# Reshaping a nanobody against SdhE

Let's begin with the surface that this nanobody covered. The target was SdhE, an FAD assembly factor from Gammaproteobacteria, and the site was a patch of helices rich in leucine and alanine, with a few polar residues and the C-terminal tail running alongside.

The target sequence: MTSDGRLRWHCRRGMLELDLLLGAFLSQGFDALDEEGRLAFERLLAYPDQVLLEMLMGRMAPADPGIAYVVDQIKGAALPAA

The starting nanobody: QVQLQESGGGLVQAGGSLRLSCAASGSTSGILRMGWYRQAPGKLRELVAAITPLGWTNYADSVKGRFTISRDNAKNTVYLQMNSLKAEDTAVYYCNARTLRGGEETDYWGQGTQVTVSS

Here is the predicted structure of the unmutated complex.
């Protein structure tokens, strides 16, 4: 499994809303991340689905600033540019 | 294939309110977001508001505090509550839905509904 394929596989969580948001980020925002951001994204993907969902919904604030930044970038990729 | 049906446009006096609706039908399970854009004569189409299935929203600066986008997930319908309307809000308002399928994003557009704000 290539690193791109492994990353895409980890983004497929089986929850429709989560799969859509992570998929949009992979296509629109991931390439803009620097190496620290990409490592933080992988740490984010290591969380269980429910925790990941709570962070994305803003119901749980990530303590890790790198994860907080990536959450904001995922939100930005899901919404149109103003 | 996604079809979008807008309603709720019309003529309203400045300071008044309108509520736009947009119902999505067809292959709706892949909808990443829905939103409203507007285009006034001689201007480019611009974002007004967008909303995702998780309820994340984005607004143009010119409408923040006056307009509210909301959604009814069960009906695949989004609403735009427009309060404190101004003449500069006069435009054709278009519903948009963006889908994600197989890594590809596609935009679908409604036919547009006219909003006219008179003094």
């Amino acid at each position: 499994m290539t690193s791109d394929g492994r990353l895409r596989w980890h983004c497929r969580r089986g929850m429709l809303e989560l799969d859509l948001l992570l998929g949009a980020f992979l296509s629109q925002g991931f390439d803009a991340l620097d190496e620290e951001g990409r490592l933080a994204f992988e740490r984010l993907l290591a969380y269980p689905d429910q925790v990941l969902l709570e962070m994305l919904m803003g119901r749980m604030a990530p303590a890790d600033p790198g994860i907080a930044y990536v959450v904001d970038q995922i939100k930005g990729a899901a919404l149109p540019a103003a | 294939q996604v079809q979008l049906q807008e309603s709720g446009g019309g003529l309203v006096q400045a300071g008044g309110s309108l509520r736009l609706s947009c119902a999505a039908s067809g292959s709706t399970s892949g909808i990443l977001r829905m939103g409203w854009y507007r285009q006034a004569p001689g201007k480019l189409r611009e974002l007004v508001a967008a909303i995702t299935p998780l309820g994340w929203t984005n607004y143009a600066d010119s409408v923040k505090g006056r307009f509210t986008i909301s959604r009814d997930n069960a009906k695949n319908t989004v609403y735009l509550q427009m309060n404190s309307l101004k003449a500069e809000d006069t435009a054709v308002y278009y519903c948009n839905a963006r889908t994600l399928r197989g890594g590809e994003e596609t935009d679908y557009w409604g036919q547009g509904t006219q909003v006219t704000v008179s003094s």

Residues are numbered sequentially along each chain, with no antibody numbering scheme. All structures and binding effects here were computed, and would need experiments to confirm them.

At the outset, the binder's CDR2 residues L54 and W56 lay against the helices around target L21. Binder L32 and L100 covered target L20 and A24, binder R33 and N58 hydrogen-bonded to the backbone at target A78 and P80, and binder E105 reached target S27 and Q28. In each round, a script mutated the best binder so far, which I'll call the template.

## Round 1: I51E

Carrying I51E, the binder was predicted to be essentially unchanged in binding. Neither side chain at this CDR2 position made steady contact with the target, which probably explains why a new charge mattered so little. The template stayed.

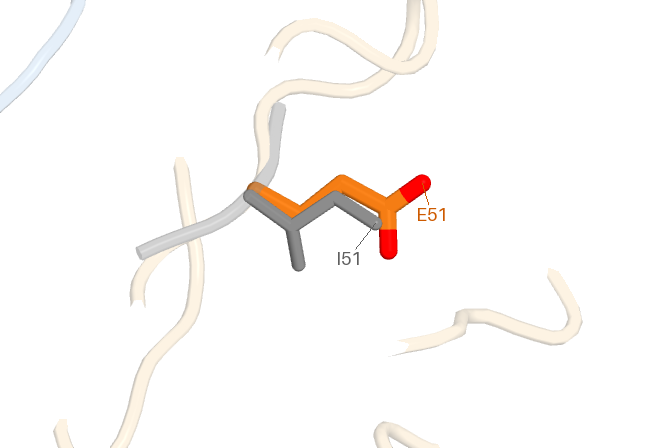
Binder mutation I51E, with the old side chain gray and the new one orange; target residues, blue in these close-ups, are too distant to appear here. Here and below, any dashes link polar atoms that lie close in one sampled model; the discussion ignores those that don't recur across predictions.

## Round 2: L32I+L54Y+L100M

Taken together, L32I+L54Y+L100M appeared binding-neutral in the model and were not kept. The tyrosine hydrogen-bonded to the backbone of target E17 but lost target L53. Binder I32 gave up target A24, M100 gave up target G23, and W56 lost its backbone bond to target L56. Gains and losses may have cancelled.

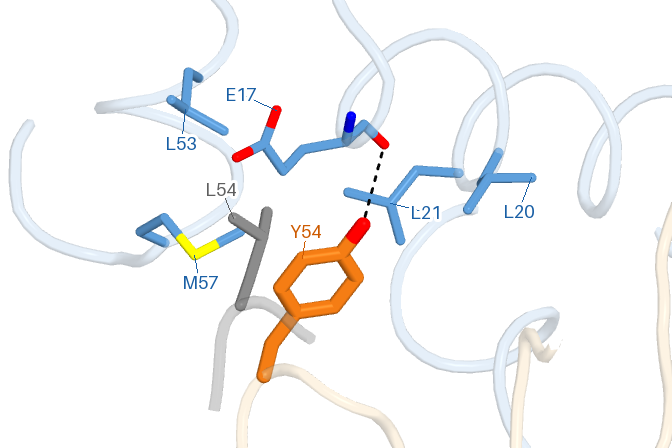
L54Y beside target E17, L20, L21, L53 and M57.

## Round 3: P53L

There was reason to expect that P53L made binding stronger. The CDR2 proline had only grazed target E17, whereas leucine rested against E17, L20 and L21. Binder L32 also gained target A78, and L54 gained target L56. A longer nonpolar side chain probably buried more of the leucine-rich surface. This became the template.

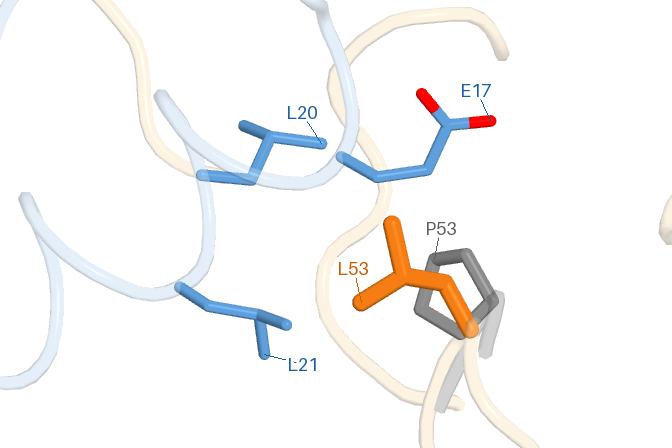
P53L beside target E17, L20 and L21.

## Round 4: E105V

The E105V variant was scored against the template, and its predicted binding was worse. Valine in CDR3 still touched target Q28, but it could not hydrogen-bond and perhaps was too short to compensate with nonpolar contact. Elsewhere, binder L32, R33 and L54 each lost contact with part of the site. We kept the template.

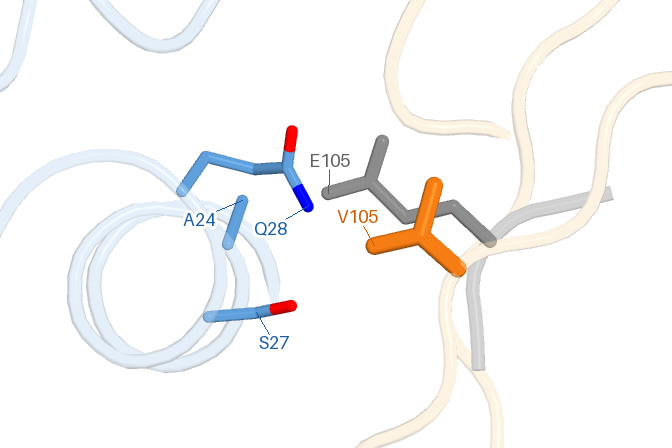
E105V beside target A24, S27 and Q28.

## Round 5: R33Y

Against the target, R33Y was predicted to perform on par with the template, and it was not adopted. The CDR1 arginine's hydrogen bond to the backbone of target A78 disappeared, but the ring lay along A78, L79 and P80. That contact may have substituted for the bond.

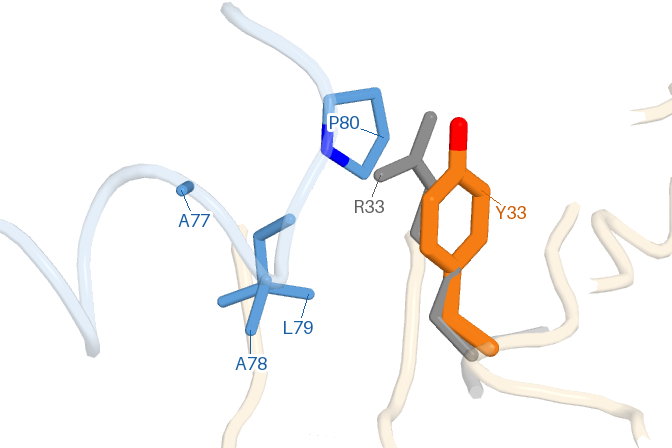
R33Y beside target A77, A78, L79 and P80.

## Round 6: L53Y

Carrying L53Y, the binder was impaired in predicted binding, so leucine stayed. Tyrosine retained target E17 but lost L20 and L21. Its rigid, hydroxyl-tipped ring apparently suited that nonpolar patch less well.

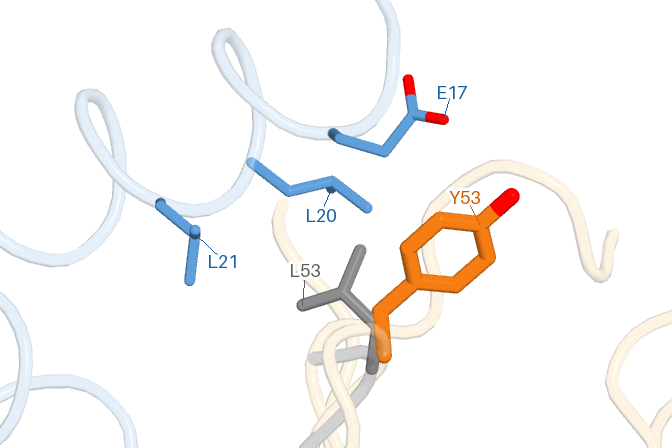
L53Y beside target E17, L20 and L21.

## Round 7: L32I

Taken on its own, L32I appeared to disfavor binding strongly in the model. The CDR1 leucine had sat among target L20, L21, A24 and A78; with isoleucine, the complex could not be placed reliably. Branching nearer the backbone may have fitted poorly, but this mutation was tolerated in round 2, so context evidently mattered. It was dropped.

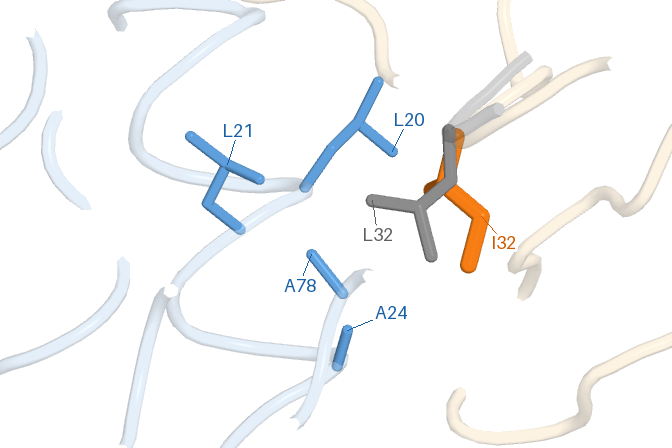
L32I beside target L20, L21, A24 and A78.

## Round 8: R33T+L100E

There was reason to expect that R33T+L100E made binding neither stronger nor weaker. Threonine kept the backbone bond to target A78 while losing L79 and P80. Glutamate touched target L20 and G23 as leucine had, and binder G103 gained a backbone hydrogen bond to target S27. The template stood.

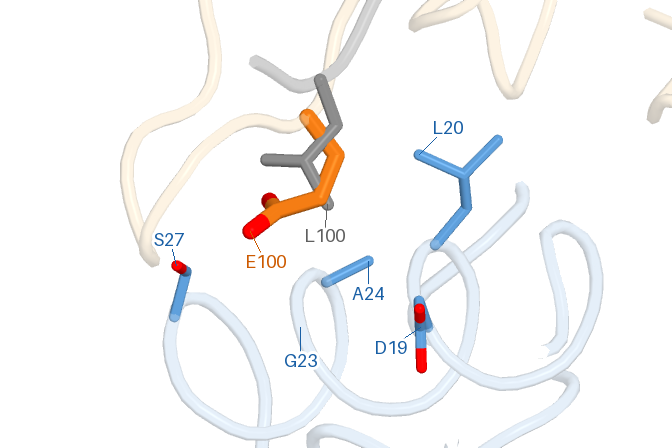
L100E beside target D19, L20, G23, A24 and S27.

## Round 9: S29D+G55D+N58R

Scored against the template, S29D+G55D+N58R was judged better in predicted binding, and all three mutations went forward. Arginine preserved the contact with target L79 and the backbone bond to P80, and extended to A82. Binder W56 also gained target L79. D29 only brushed the target and D55 made no steady contact, so the visible changes centered on the tail, although no mutation could be credited individually.

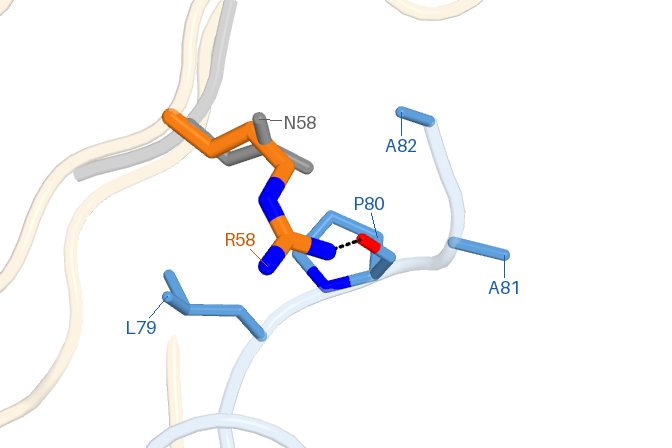
N58R beside target L79, P80, A81 and A82.

## Round 10: D29L+L32M+R58G

Against the target, D29L+L32M+R58G performed worse than the template in the calculations, and was discarded. Glycine lost the bond to target P80 and most contact with the tail, while methionine lost target L20 and L21. Either could have contributed. Binder position 29 remained peripheral.

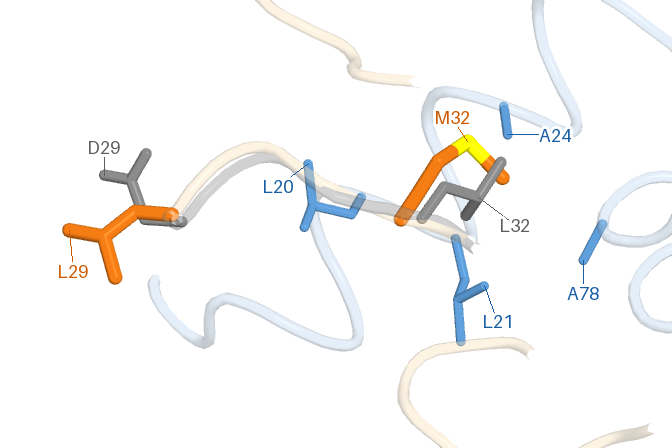
L32M and D29L, with target L20, L21, A24 and A78.

## Round 11: L54Y

Carrying L54Y, the binder was severely impaired in predicted binding, with no dependable bound arrangement. Leucine had nestled among target L21, L53, L56 and M57, where a ring might be crowded. Yet tyrosine was accommodated in round 2, with different neighbors, so size alone was not the explanation. Leucine stayed.

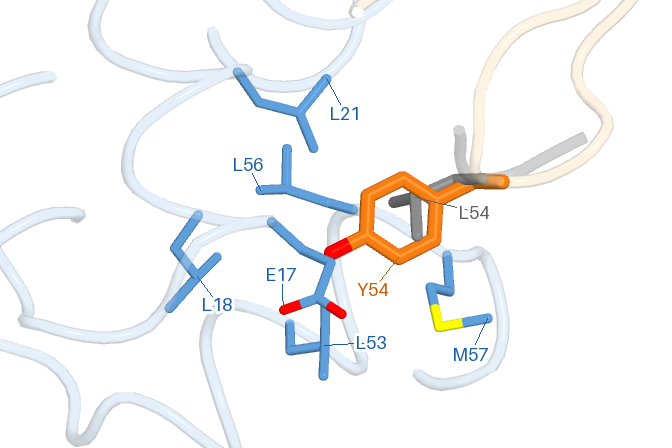
L54Y beside target E17, L18, L21, L53, L56 and M57.

## Round 12: A50F+T57V

Taken together, A50F+T57V appeared to disfavor binding heavily, and the model found no convincing complex. Binder A50 had touched target P80, while T57 had only skimmed target L79. Phenylalanine may have crowded the tail, though valine's part was not tested separately. Neither was kept.

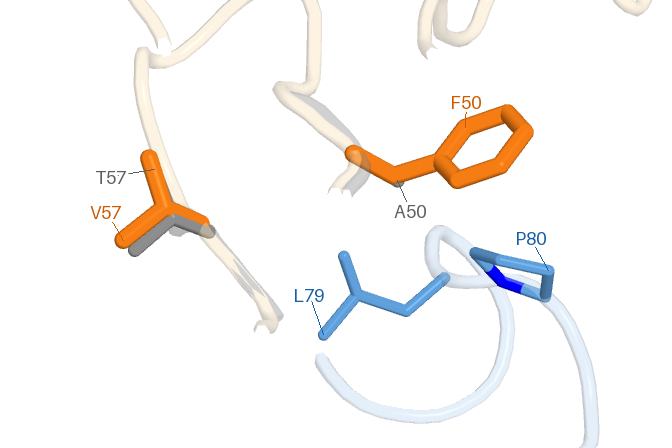
A50F and T57V beside target L79 and P80.

## Round 13: L53F+W56D+T57S

There was reason to expect that L53F+W56D+T57S left binding about where it was. Aspartate traded tryptophan's broad nonpolar contacts and its backbone bond to target L56 for a salt bridge with target K75. Phenylalanine kept target E17 and L20 and added L21, while serine stayed marginal. These gains may have offset the missing indole. The template was retained.

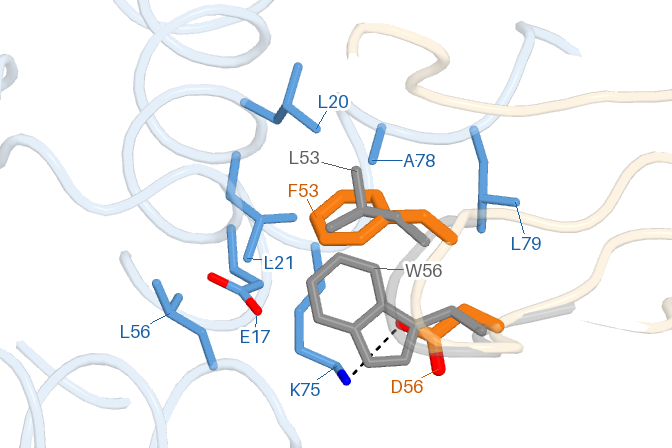
W56D and L53F, with target E17, L20, L21, L56, K75, A78 and L79.

## Round 14: D29V+W56Y

When D29V+W56Y was scored against the template, its computed binding was worse, and it was set aside. Valine touched target L16. Tyrosine still hydrogen-bonded to the backbone of target L56, but lost nonpolar contact with L21, L56 and A78. Unlike aspartate, it offered no salt bridge in return, which may explain some of the decline.

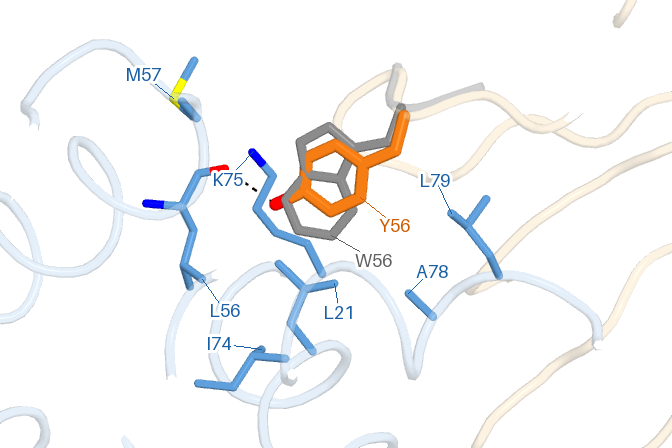
W56Y beside target L21, L56, M57, I74, K75, A78 and L79.

## Round 15: R58H

Against the target, R58H was predicted to perform worse than the template. Histidine lost the P80 backbone bond and the A82 contact on the target, and hardly reached L79. Binder W56 lost target L79 too. This single mutation suggested that holding the tail mattered, and arginine stayed.

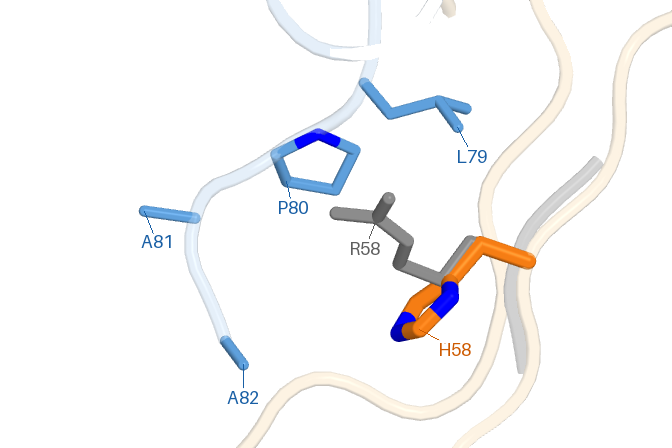
R58H beside target L79, P80, A81 and A82.

## Round 16: L54E

Carrying L54E, the binder was greatly impaired in predicted binding. Glutamate kept target L21 but lost target L53, L56 and M57. A carboxylate is costly to strip of water, and this greasy pocket probably offered it little in exchange. The template did not change.

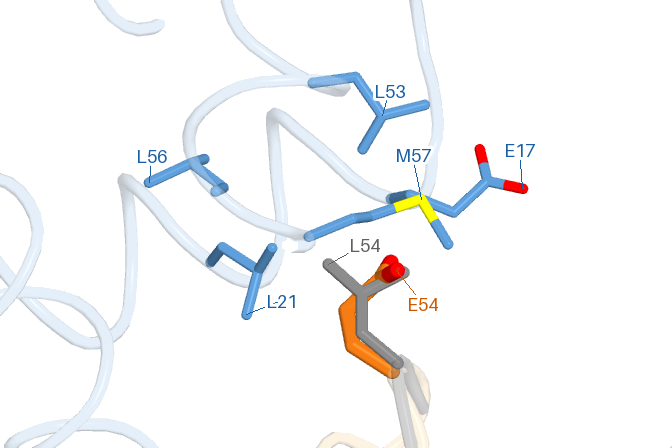
L54E beside target E17, L21, L53, L56 and M57.

## Round 17: L53I+E105L

Taken together, L53I+E105L appeared to favor binding in the model, and the pair entered the template. Isoleucine kept target E17 and exchanged L20 for L16 and L21. Leucine spanned target A24, S27 and Q28, reaching more surface than valine had. The glutamate's hydrogen bond to target Q28 vanished, but binder R98 supplied one, and R33 added a bond to the backbone of target L79. Either mutation, or both, could have driven the gain.

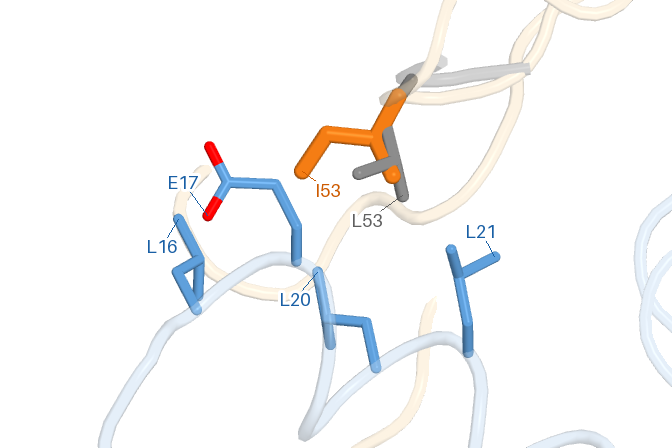
L53I beside target L16, E17, L20 and L21.

## Round 18: L32T+I53L+R58S

There was reason to expect that L32T+I53L+R58S made binding much weaker. Threonine touched target L20 instead of A78, leucine exchanged target L16 for L20, and serine lost the backbone bond to target P80. Since leucine had served well earlier, positions 32 and 58 were the likelier causes. None of these went forward.

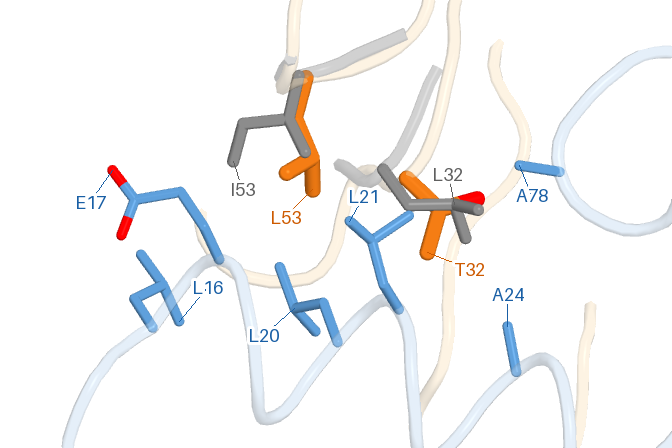
I53L and L32T, with target L16, E17, L20, L21, A24 and A78.

## Round 19: R33A

Scored against the template, R33A was judged worse in predicted binding, so arginine remained. Alanine lost the backbone bonds to target A78 and L79, and target P80 shifted from binder L47 and A50 to Y37 and N96. A methyl group could apparently offer neither threonine's hydrogen bond nor tyrosine's broad contact.

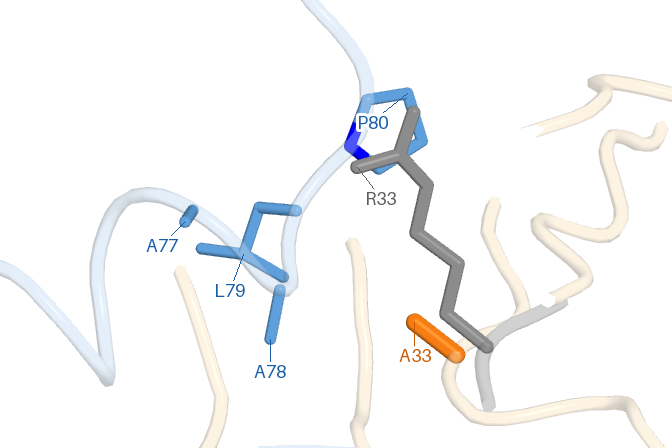
R33A beside target A77, A78, L79 and P80.

## The resulting design

The best design came from round 17 and carried S29D+P53I+G55D+N58R+E105L relative to the start. Its predicted binding was far better than the original's, with moderate confidence in the modelled interface.

Its sequence: QVQLQESGGGLVQAGGSLRLSCAASGSTDGILRMGWYRQAPGKLRELVAAITILDWTRYADSVKGRFTISRDNAKNTVYLQMNSLKAEDTAVYYCNARTLRGGELTDYWGQGTQVTVSS

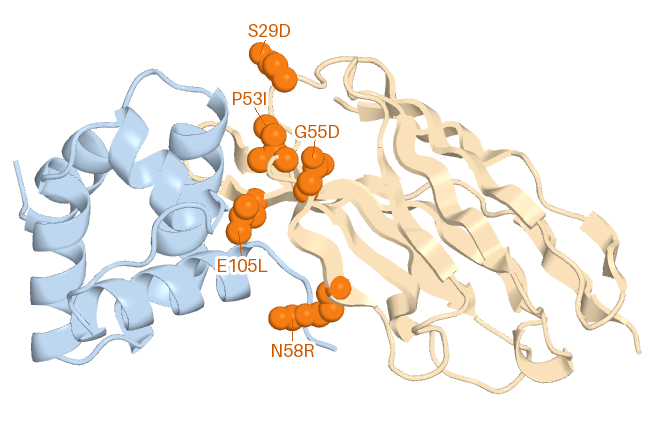
The whole final complex, with the target pale blue, the binder pale orange, and side chains that differ from the start as orange spheres.

## What this target wants

So what did the predictions favor? On the helices, they favored aliphatic side chains: leucine at binder position 54 against target L21, L53, L56 and M57, isoleucine or leucine at 53 near target E17 and L21, and leucine at 32 beside target A78. Tryptophan at 56 linked the helices to the tail, although aspartate paired with target K75 was tolerated in one combination.

Along the tail, they favored arginine at binder 58, bonded to the backbone of target P80, and a residue at 33 capable of hydrogen bonding or broad contact. Near target Q28, leucine at binder 105 did well alongside I53. Binder positions 51 and 100 seemed more forgiving.

The predictions argued against a negative charge at binder 54, tyrosine at 53, alanine at 33, valine at 105, and residues at 58 that released the tail. Bulk at 50 was suspect too. Isoleucine at 32 and tyrosine at 54 were tolerated together in an early combination but fared very poorly alone on later templates, so each mutation is best judged in the design that will carry it.